# Nanobody substitutions against an antibiotic biosynthesis monooxygenase

The target was an antibiotic biosynthesis monooxygenase from Haloarculaceae.

Target sequence: MYLVTFEFVQERVDDEWRALNDRVQEAAESNPAYAGRDVWHRGDRTLVAYRWETAEGLQRFREHPVHREAKARYEEWYGGFEVTIAEVLTEYGDGGLDGEE

Starting nanobody, numbered sequentially: QVQLVESGGGLVQPGGSLRLSCAASGISIRIKSMGWYRQAPGKQRELVARSSSDGRIKYADSVKGRFTISRDNDKSTVYLQMNSLKPEDTAVYYCNIIYVRRGGEWPEESWGQGTQVTVSS

Here is the predicted structure of the unmutated complex.
Amino acid sequence: MYLVTFEFVQERVDDEWRALNDRVQEAAESNPAYAGRDVWHRGDRTLVAYRWETAEGLQRFREHPVHREAKARYEEWYGGFEVTIAEVLTEYGDGGLDGEE
Amino acid sequence: QVQLVESGGGLVQPGGSLRLSCAASGISIRIKSMGWYRQAPGKQRELVARSSSDGRIKYADSVKGRFTISRDNDKSTVYLQMNSLKPEDTAVYYCNIIYVRRGGEWPEESWGQGTQVTVSS
Repeated sequence: MYLVTFEFVQERVDDEWRALNDRVQEAAESNPAYAGRDVWHRGDRTLVAYRWETAEGLQRFREHPVHREAKARYEEWYGGFEVTIAEVLTEYGDGGLDGEE
Repeated sequence: QVQLVESGGGLVQPGGSLRLSCAASGISIRIKSMGWYRQAPGKQRELVARSSSDGRIKYADSVKGRFTISRDNDKSTVYLQMNSLKPEDTAVYYCNIIYVRRGGEWPEESWGQGTQVTVSS
């Protein structure tokens, strides 16, 4: 399991960004290694936490044409960003966040 | 529904001053990023000033030292004090807010209708 965080400051949110973002999320969700995302906000900051089952699957997503387009164009919308890629050693909880599925 | 209404534009001589106001309704501005943009005829809309909820402020280089953004969270209003105005500052000025809708995952933005500022001798 890999945890990838993408933190950014958003300065514009136009229709072009929304369409590109939808395509990025579709590319992630269609990847067999995709294991979900969580999106958090604090003021003008957004943090997206992605989970990937395998490093190979994560690498395929990073090389996806839509991801490369988003990376090339980020300055059109973002005032800054930071990416962290980590391998998950362990996860635990009391189940109180998941509700009943 | 989020609505932004700008006011305070007008005709002013070079070297003059104006204070723009942007009143927000349908949303609290306390923890939101709000900003001023401007668009002159035939040009792209450009950032003028942006204020985050944590006190960080960003100005376009062309307005630093002349313009001041401020907010009054209790009045749900953001201001742009414009001093030492130049003909190059002539544009429609727009208020912007970035927020996440209740139940939404991704940020959205809303704009006011704009207020004209004209700097002319």

Every structure and effect on binding described here came from computation, not experiment.

## Serine 52 to aspartate and glutamate 109 to glycine

After these substitutions, the binder was predicted to bind far more loosely than its parent, the starting design. The binder's Ser52, in CDR2, had only grazed the target's Asp44, but Glu109, in CDR3, had formed a salt bridge with the target's Arg12 and a hydrogen bond to the backbone of Val13. The mutant could not be placed reliably. Losing those bonds or bringing another negative charge near Asp44 could each have been responsible.

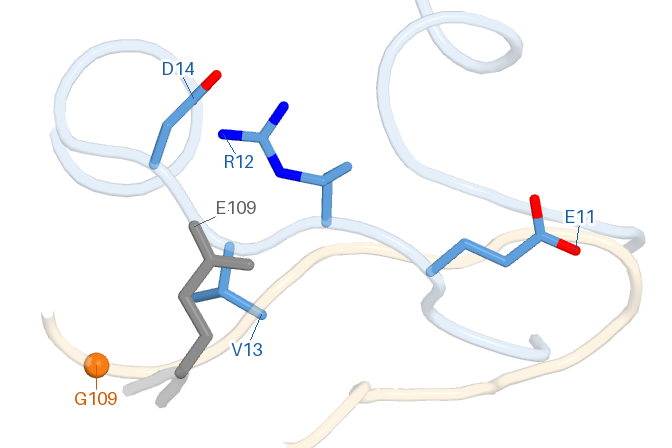
Glutamate 109 to glycine, overlaid on the parent's pose near the target's Arg12 and Val13, with the old side chain gray, the new one orange and target residues blue. Each close-up shows one of several predicted models, with close polar atoms joined by dashes; the discussion ignores those that don't recur across predictions.

## Isoleucine 31 to serine

Once serine replaced this CDR1 isoleucine, the predicted interaction strengthened. Ile31 had brushed the target's Gly43, and Ser31 lightly touched both Gly43 and Asp44. Elsewhere, the binder's Arg50 gained packing and a hydrogen bond to the backbone of the target's Glu11. The smaller side chain may have let the binder settle differently. This mutant became the parent.

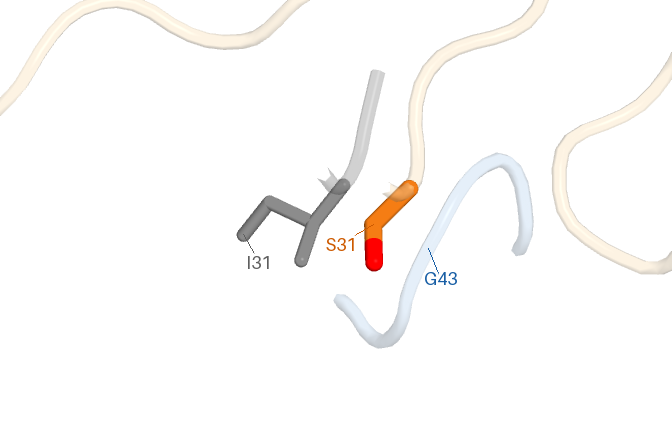
Isoleucine 31 to serine, beside the target's Gly43.

## Serine 31 to tyrosine and glutamate 109 to arginine

The predicted outcome of this pair was a large loss of binding, with no dependable model of the complex. Arginine reversed the charge facing the target's Arg12, potentially turning attraction into repulsion, while tyrosine added bulk near its Gly43. The parent was retained.

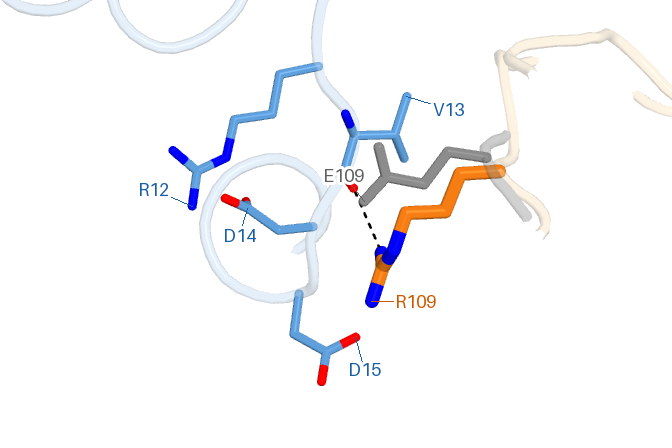
Glutamate 109 to arginine, with the target's Arg12 through Asp15.

## Glutamate 105 to histidine and proline 107 to arginine

This CDR3 mutant, set against the parent, was predicted to be a much weaker binder, and its placement was uncertain. Glu105 had formed a salt bridge with the target's Arg37, and Pro107 had rested against the target's Gln10 and His41. Histidine removed the negative charge, and arginine exchanged a compact, rigid ring for a long, positive side chain. Either might have unseated the loop.

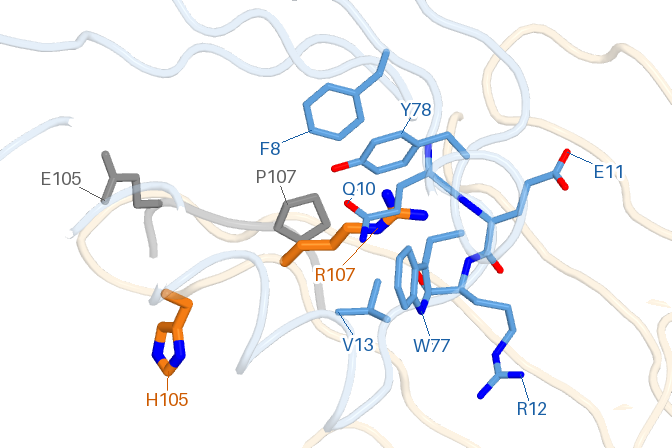
Proline 107 to arginine and glutamate 105 to histidine, overlaid on the parent's pose near the target's Phe8 and Gln10 through Val13.

## Serine 33 to asparagine and isoleucine 98 to valine

The expected effect on affinity was beneficial. In CDR1, Ser33 had simply leaned on the target's Asp44, whereas Asn33 also hydrogen-bonded to it, as an amide readily does with a carboxylate. In CDR3, Ile98 had contacted the target's Glu11 and Val13, and the shorter Val98 met Gln10 and Glu11. The binder's framework Tyr37 lost its hydrogen bond to the Glu11 backbone. Neither substitution could be credited alone, and both entered the new parent.

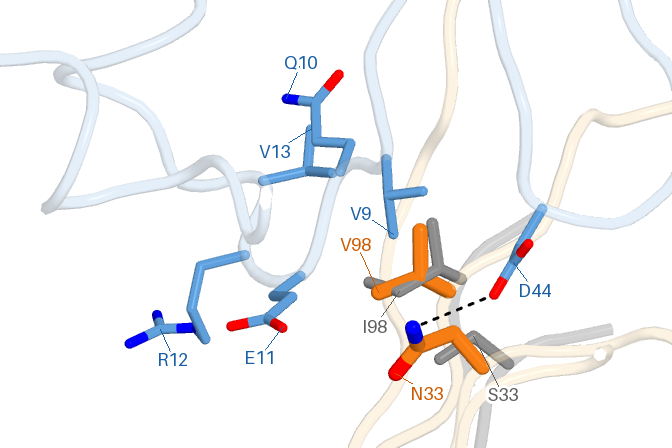
Isoleucine 98 to valine and serine 33 to asparagine, with the target's Val9 through Val13 and Asp44.

## Valine 98 to tyrosine

After valine 98 became tyrosine, the binder was expected to hold the target far more loosely, and no trustworthy arrangement emerged. Valine had nestled against the target's Gln10 and Glu11. Since isoleucine had also fitted here, the likely problem was too little room for an aromatic ring.

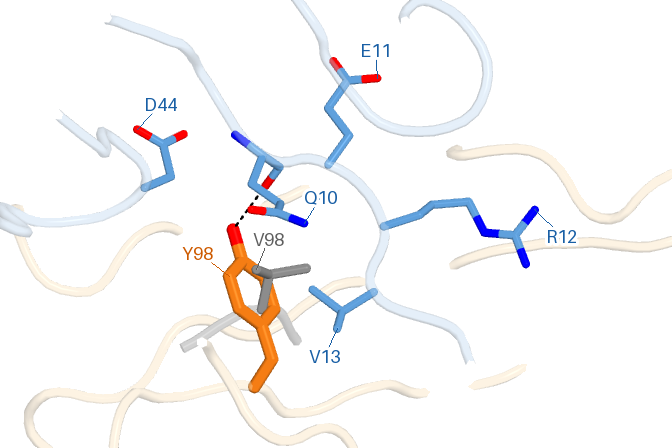
Valine 98 to tyrosine, near the target's Gln10, Glu11 and Val13.

## Arginine 50 to lysine and glutamate 105 to glutamine

With these substitutions introduced, the modelled interaction weakened. In CDR2, Lys50 preserved arginine's packing and its hydrogen bond to the backbone of the target's Glu11. Gln105 still contacted the target's Val39 and His41, but the salt bridge with Arg37 became an ordinary hydrogen bond. The lost charge was a plausible cause, although lysine may have contributed.

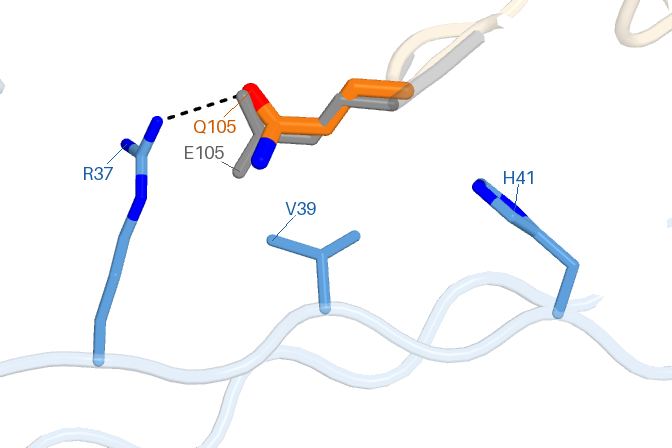
Glutamate 105 to glutamine, with the target's Arg37, Val39 and His41.

## Serine 31 to isoleucine and valine 100 to serine

The computed result was a large loss of binding, leaving the binder's position unresolved. Isoleucine undid the earlier favorable substitution near the target's Gly43. In CDR3, Val100 had lain against the target's His41, and serine offered less nonpolar surface to cover that ring.

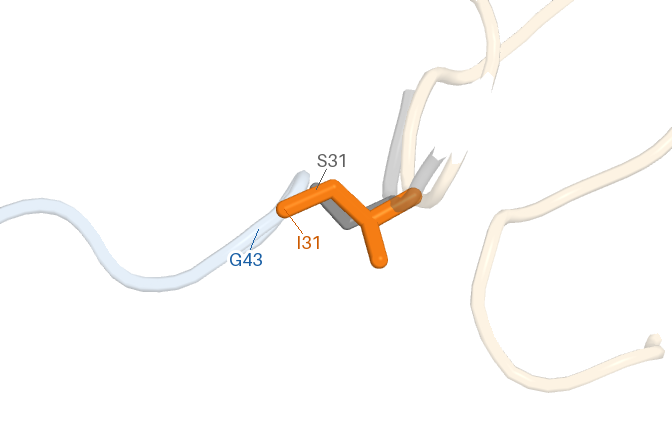
Serine 31 to isoleucine, beside the target's Gly43.

## Serine 31 to arginine and glutamate 105 to proline

Compared with the parent, this mutant was a far weaker binder in the prediction and could not be positioned with confidence. Proline could not reproduce glutamate's salt bridge with the target's Arg37. Arginine might have paired with the target's Asp44, but it was also much bulkier than serine, and the two effects could not be separated.

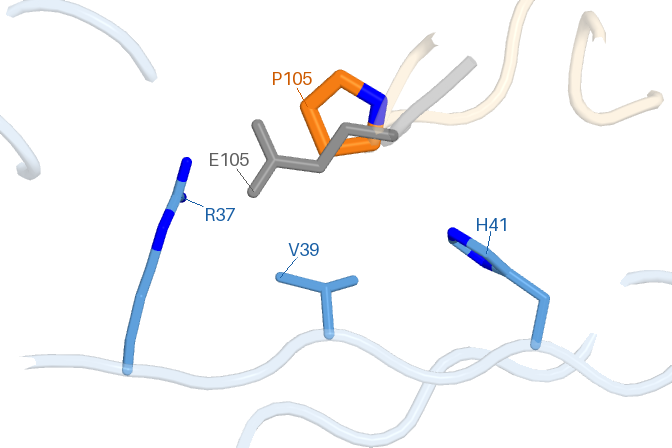
Glutamate 105 to proline, near the target's Arg37, Val39 and His41.

## Serine 52 to asparagine and tryptophan 106 to asparagine

The predicted effect on affinity was strongly detrimental, and the modelled complex was unreliable. Ser52 had only skimmed the target's Asp44. CDR3's Trp106, however, had spanned the target's helical Trp17 and Asn21 and its strand residues Arg37, Val39 and Val48. A small amide probably could not fill that partly hydrophobic site, though Asn52 may also have mattered.

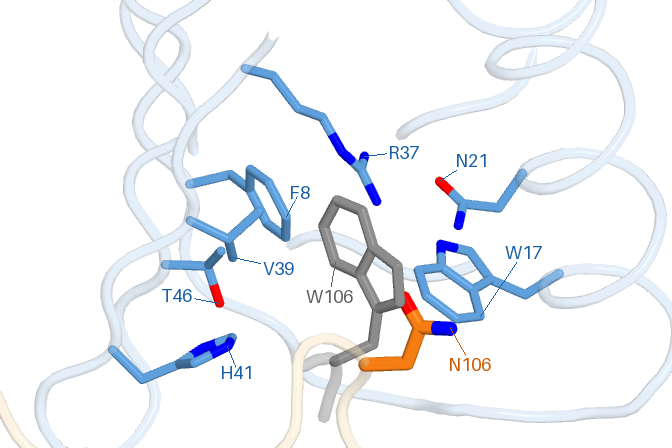
Tryptophan 106 to asparagine, among target residues including Trp17, Asn21, Arg37 and Val39.

## Asparagine 33 to leucine and glutamate 109 to proline

After this pair of substitutions, predicted binding was far looser and no credible placement was found. Leucine resembled asparagine in size but could not hydrogen-bond to the target's Asp44. Proline could not form glutamate's salt bridge with the target's Arg12, and it also constrained the CDR3 backbone.

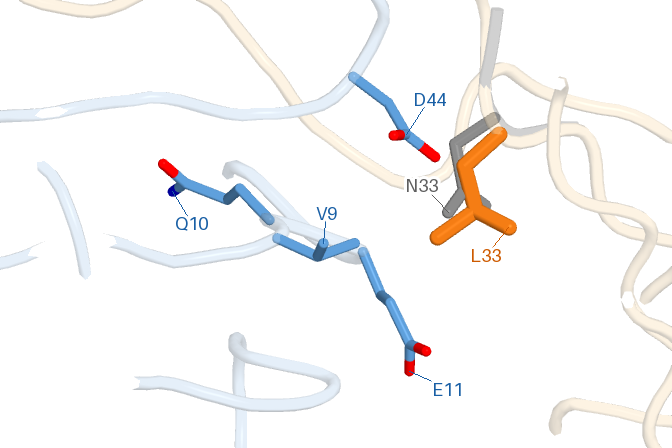
Asparagine 33 to leucine, overlaid on the parent's pose near the target's Gln10, Glu11 and Asp44.

## Aspartate 54 to glutamate

Once glutamate was introduced at this CDR2 position, the predicted interaction persisted essentially unaltered. Asp54 had hardly reached the target's Arg45, while the longer Glu54 formed a salt bridge with it. Exposed charge pairs often gain little because water already satisfies both partners, which may have applied here. The parent stayed unchanged.

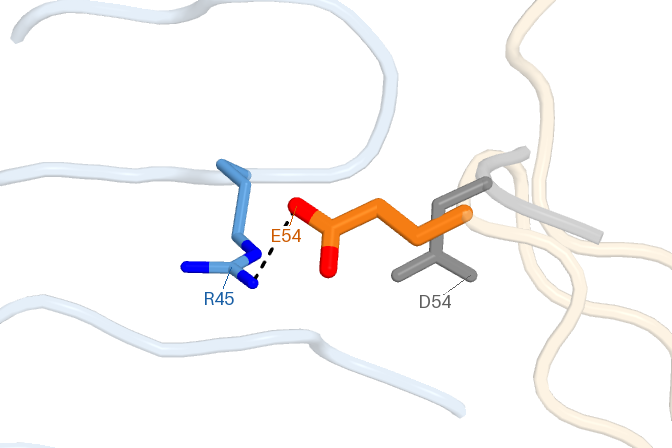
Aspartate 54 to glutamate, beside the target's Arg45.

## Serine 31 to isoleucine and asparagine 33 to threonine

The predicted outcome was a loss of binding. Ile31 pressed against the target's Arg42 and Gly43 and made a backbone hydrogen bond with Asp44, while Thr33 kept asparagine's hydrogen bond to Asp44. In CDR2, however, Arg50 lost its hydrogen bond to the target's Glu11, Lys58 lost its salt bridge with Glu11, and Ser53 no longer rested on Asp44. The local gains apparently cost more elsewhere.

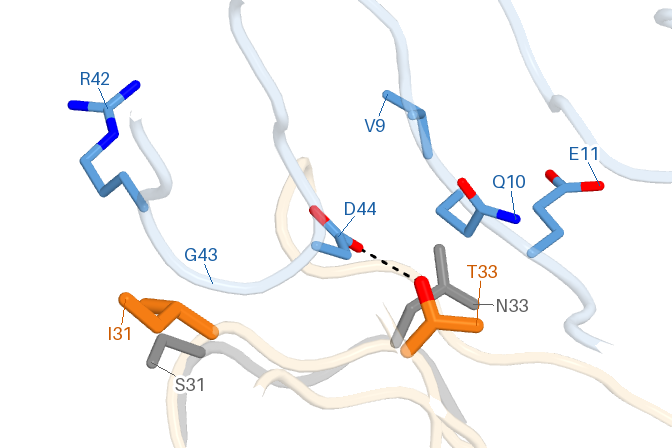
Asparagine 33 to threonine and serine 31 to isoleucine, with the target's Glu11 and Arg42 through Asp44.

## Arginine 50 to tyrosine and valine 100 to isoleucine

Against the parent, this mutant was computed to bind much more weakly. Ile100 still covered the target's His41, and Tyr50 touched its Glu11 but lacked arginine's charge and hydrogen bond. The binder's Asn33 switched its hydrogen bond from the target's Asp44 to the Gln10 backbone. The binder's Ser53 also lost its packing with Asp44, and its Asp54 came close to that like charge. This disturbed polar network offered a likely explanation.

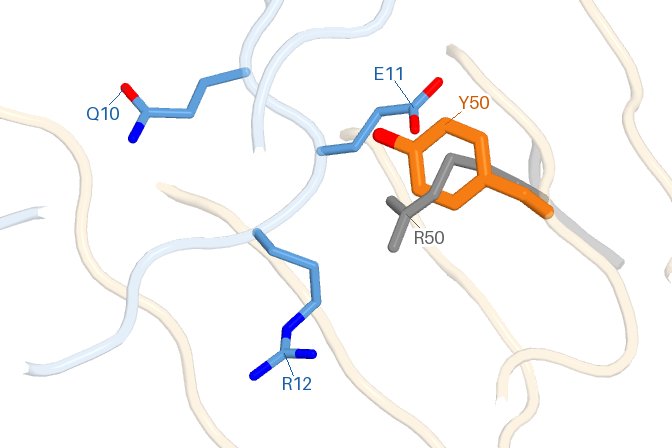
Arginine 50 to tyrosine, with the target's Gln10, Glu11 and Arg12.

## Aspartate 54 to glycine and glutamate 108 to serine

No real effect on affinity was expected. Gly54 gave up aspartate's marginal contact with the target's Arg45, and CDR3's Ser108 grazed the target's Val13 as glutamate had. The binder's Asn33 lost its hydrogen bond to the target's Asp44, suggesting that this bond was not indispensable. Neither substitution was kept.

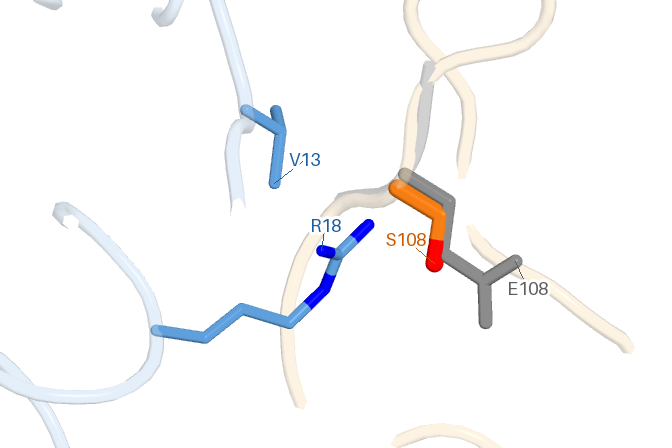
Glutamate 108 to serine, near the target's Val13 and Arg18.

## Serine 52 to glycine and aspartate 54 to glutamate

After these CDR2 substitutions, the binder was predicted to bind more tightly. Gly52, like serine, only brushed the target's Asp44, and this time Glu54 made no lasting target contact. The binder's Arg56 regained a salt bridge with Asp44 seen in the starting design, while Ser53 lost its packing there. Because Glu54 alone had been neutral, glycine probably mattered, alone or in combination, perhaps by letting the loop adjust. This mutant became the parent.

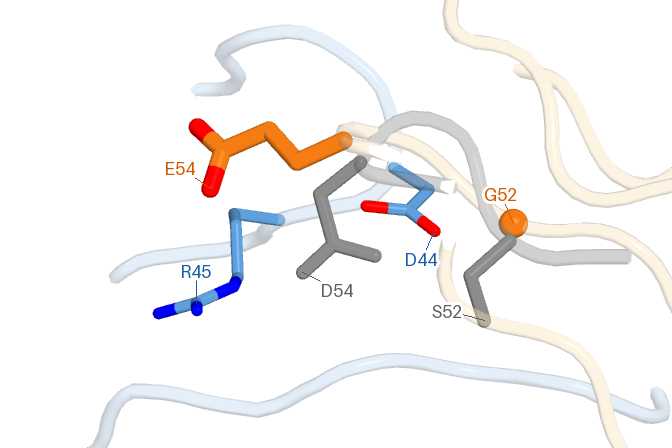
Serine 52 to glycine and aspartate 54 to glutamate, with the target's Asp44 and Arg45.

## Glutamate 105 to proline

Once proline alone was introduced, the predicted interaction weakened. Pro105 kept the contact with the target's Val39 and the backbone hydrogen bond to its His41, but lost the salt bridge with Arg37. The binder's Val98 also slipped from the target's Gln10 and Val13, and Trp106 from its Gln25. Together with the glutamine and histidine mutants, this suggested that the negative charge mattered.

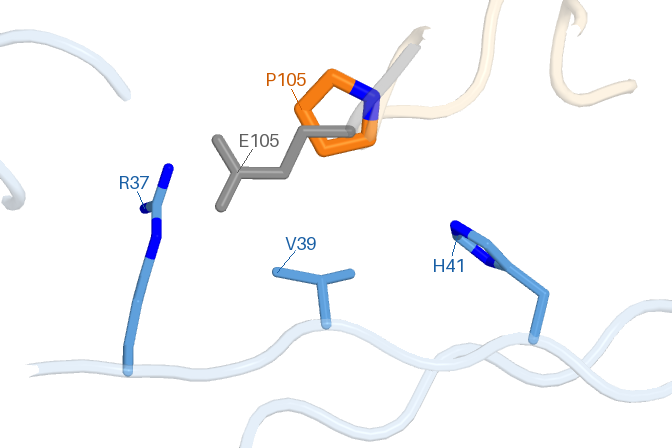
Glutamate 105 to proline, with the target's Arg37, Val39 and His41.

## Glutamate 109 to tryptophan

The computed outcome of this substitution was a loss of binding. Trp109 retained the hydrogen bond to the backbone of the target's Val13 and extended its packing from Arg12 and Val13 to Asp14. The salt bridge with Arg12 disappeared, however, and the binder's framework Tyr37 and Trp111 lost their contacts with that arginine. Extra surface apparently could not replace this arrangement, and the parent was retained.

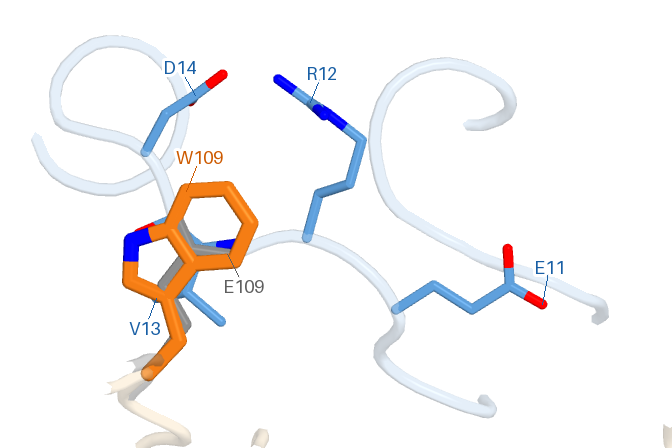
Glutamate 109 to tryptophan, with the target's Glu11 through Asp14.

## The final design

The best design carried isoleucine 31 to serine, serine 33 to asparagine, serine 52 to glycine, aspartate 54 to glutamate and isoleucine 98 to valine. It was predicted to bind far better than the starting nanobody, with a confidently modelled interface.

Final sequence: QVQLVESGGGLVQPGGSLRLSCAASGISIRSKNMGWYRQAPGKQRELVARSGSEGRIKYADSVKGRFTISRDNDKSTVYLQMNSLKPEDTAVYYCNIVYVRRGGEWPEESWGQGTQVTVSS

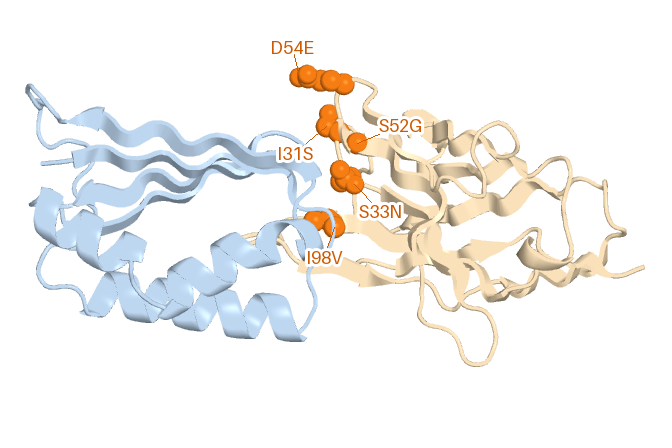
The whole final complex, with the target pale blue, the binder pale orange and the side chains that differ from the start shown as orange spheres.

## What this target wanted from a binder

The predictions favored preserving the core CDR3 contacts: a large aromatic residue at 106 between the target's helix and strands, and glutamates at 105 and 109 facing its Arg37 and Arg12. The binder's Tyr37 and Trp111 also supported Arg12. Compact nonpolar residues at 98, 100 and 107 suited the target's Gln10, Glu11, Val13 and His41, although the evidence for binder positions 100, 106 and 107 came only from paired substitutions.

In CDR1 and CDR2, the models favored small residues at 31 and 52. They also favored hydrogen-bond donors and positive charges facing the target's acidic residues, with Asn33, Ser53 and Arg56 at its Asp44, and Arg50 and Lys58 at its Glu11. Binder positions 54 and 108 appeared tolerant.

The predictions argued against bulk at 31 or 98, removing the negative charge at 105 or 109, and adding local contacts at the expense of the surrounding polar network.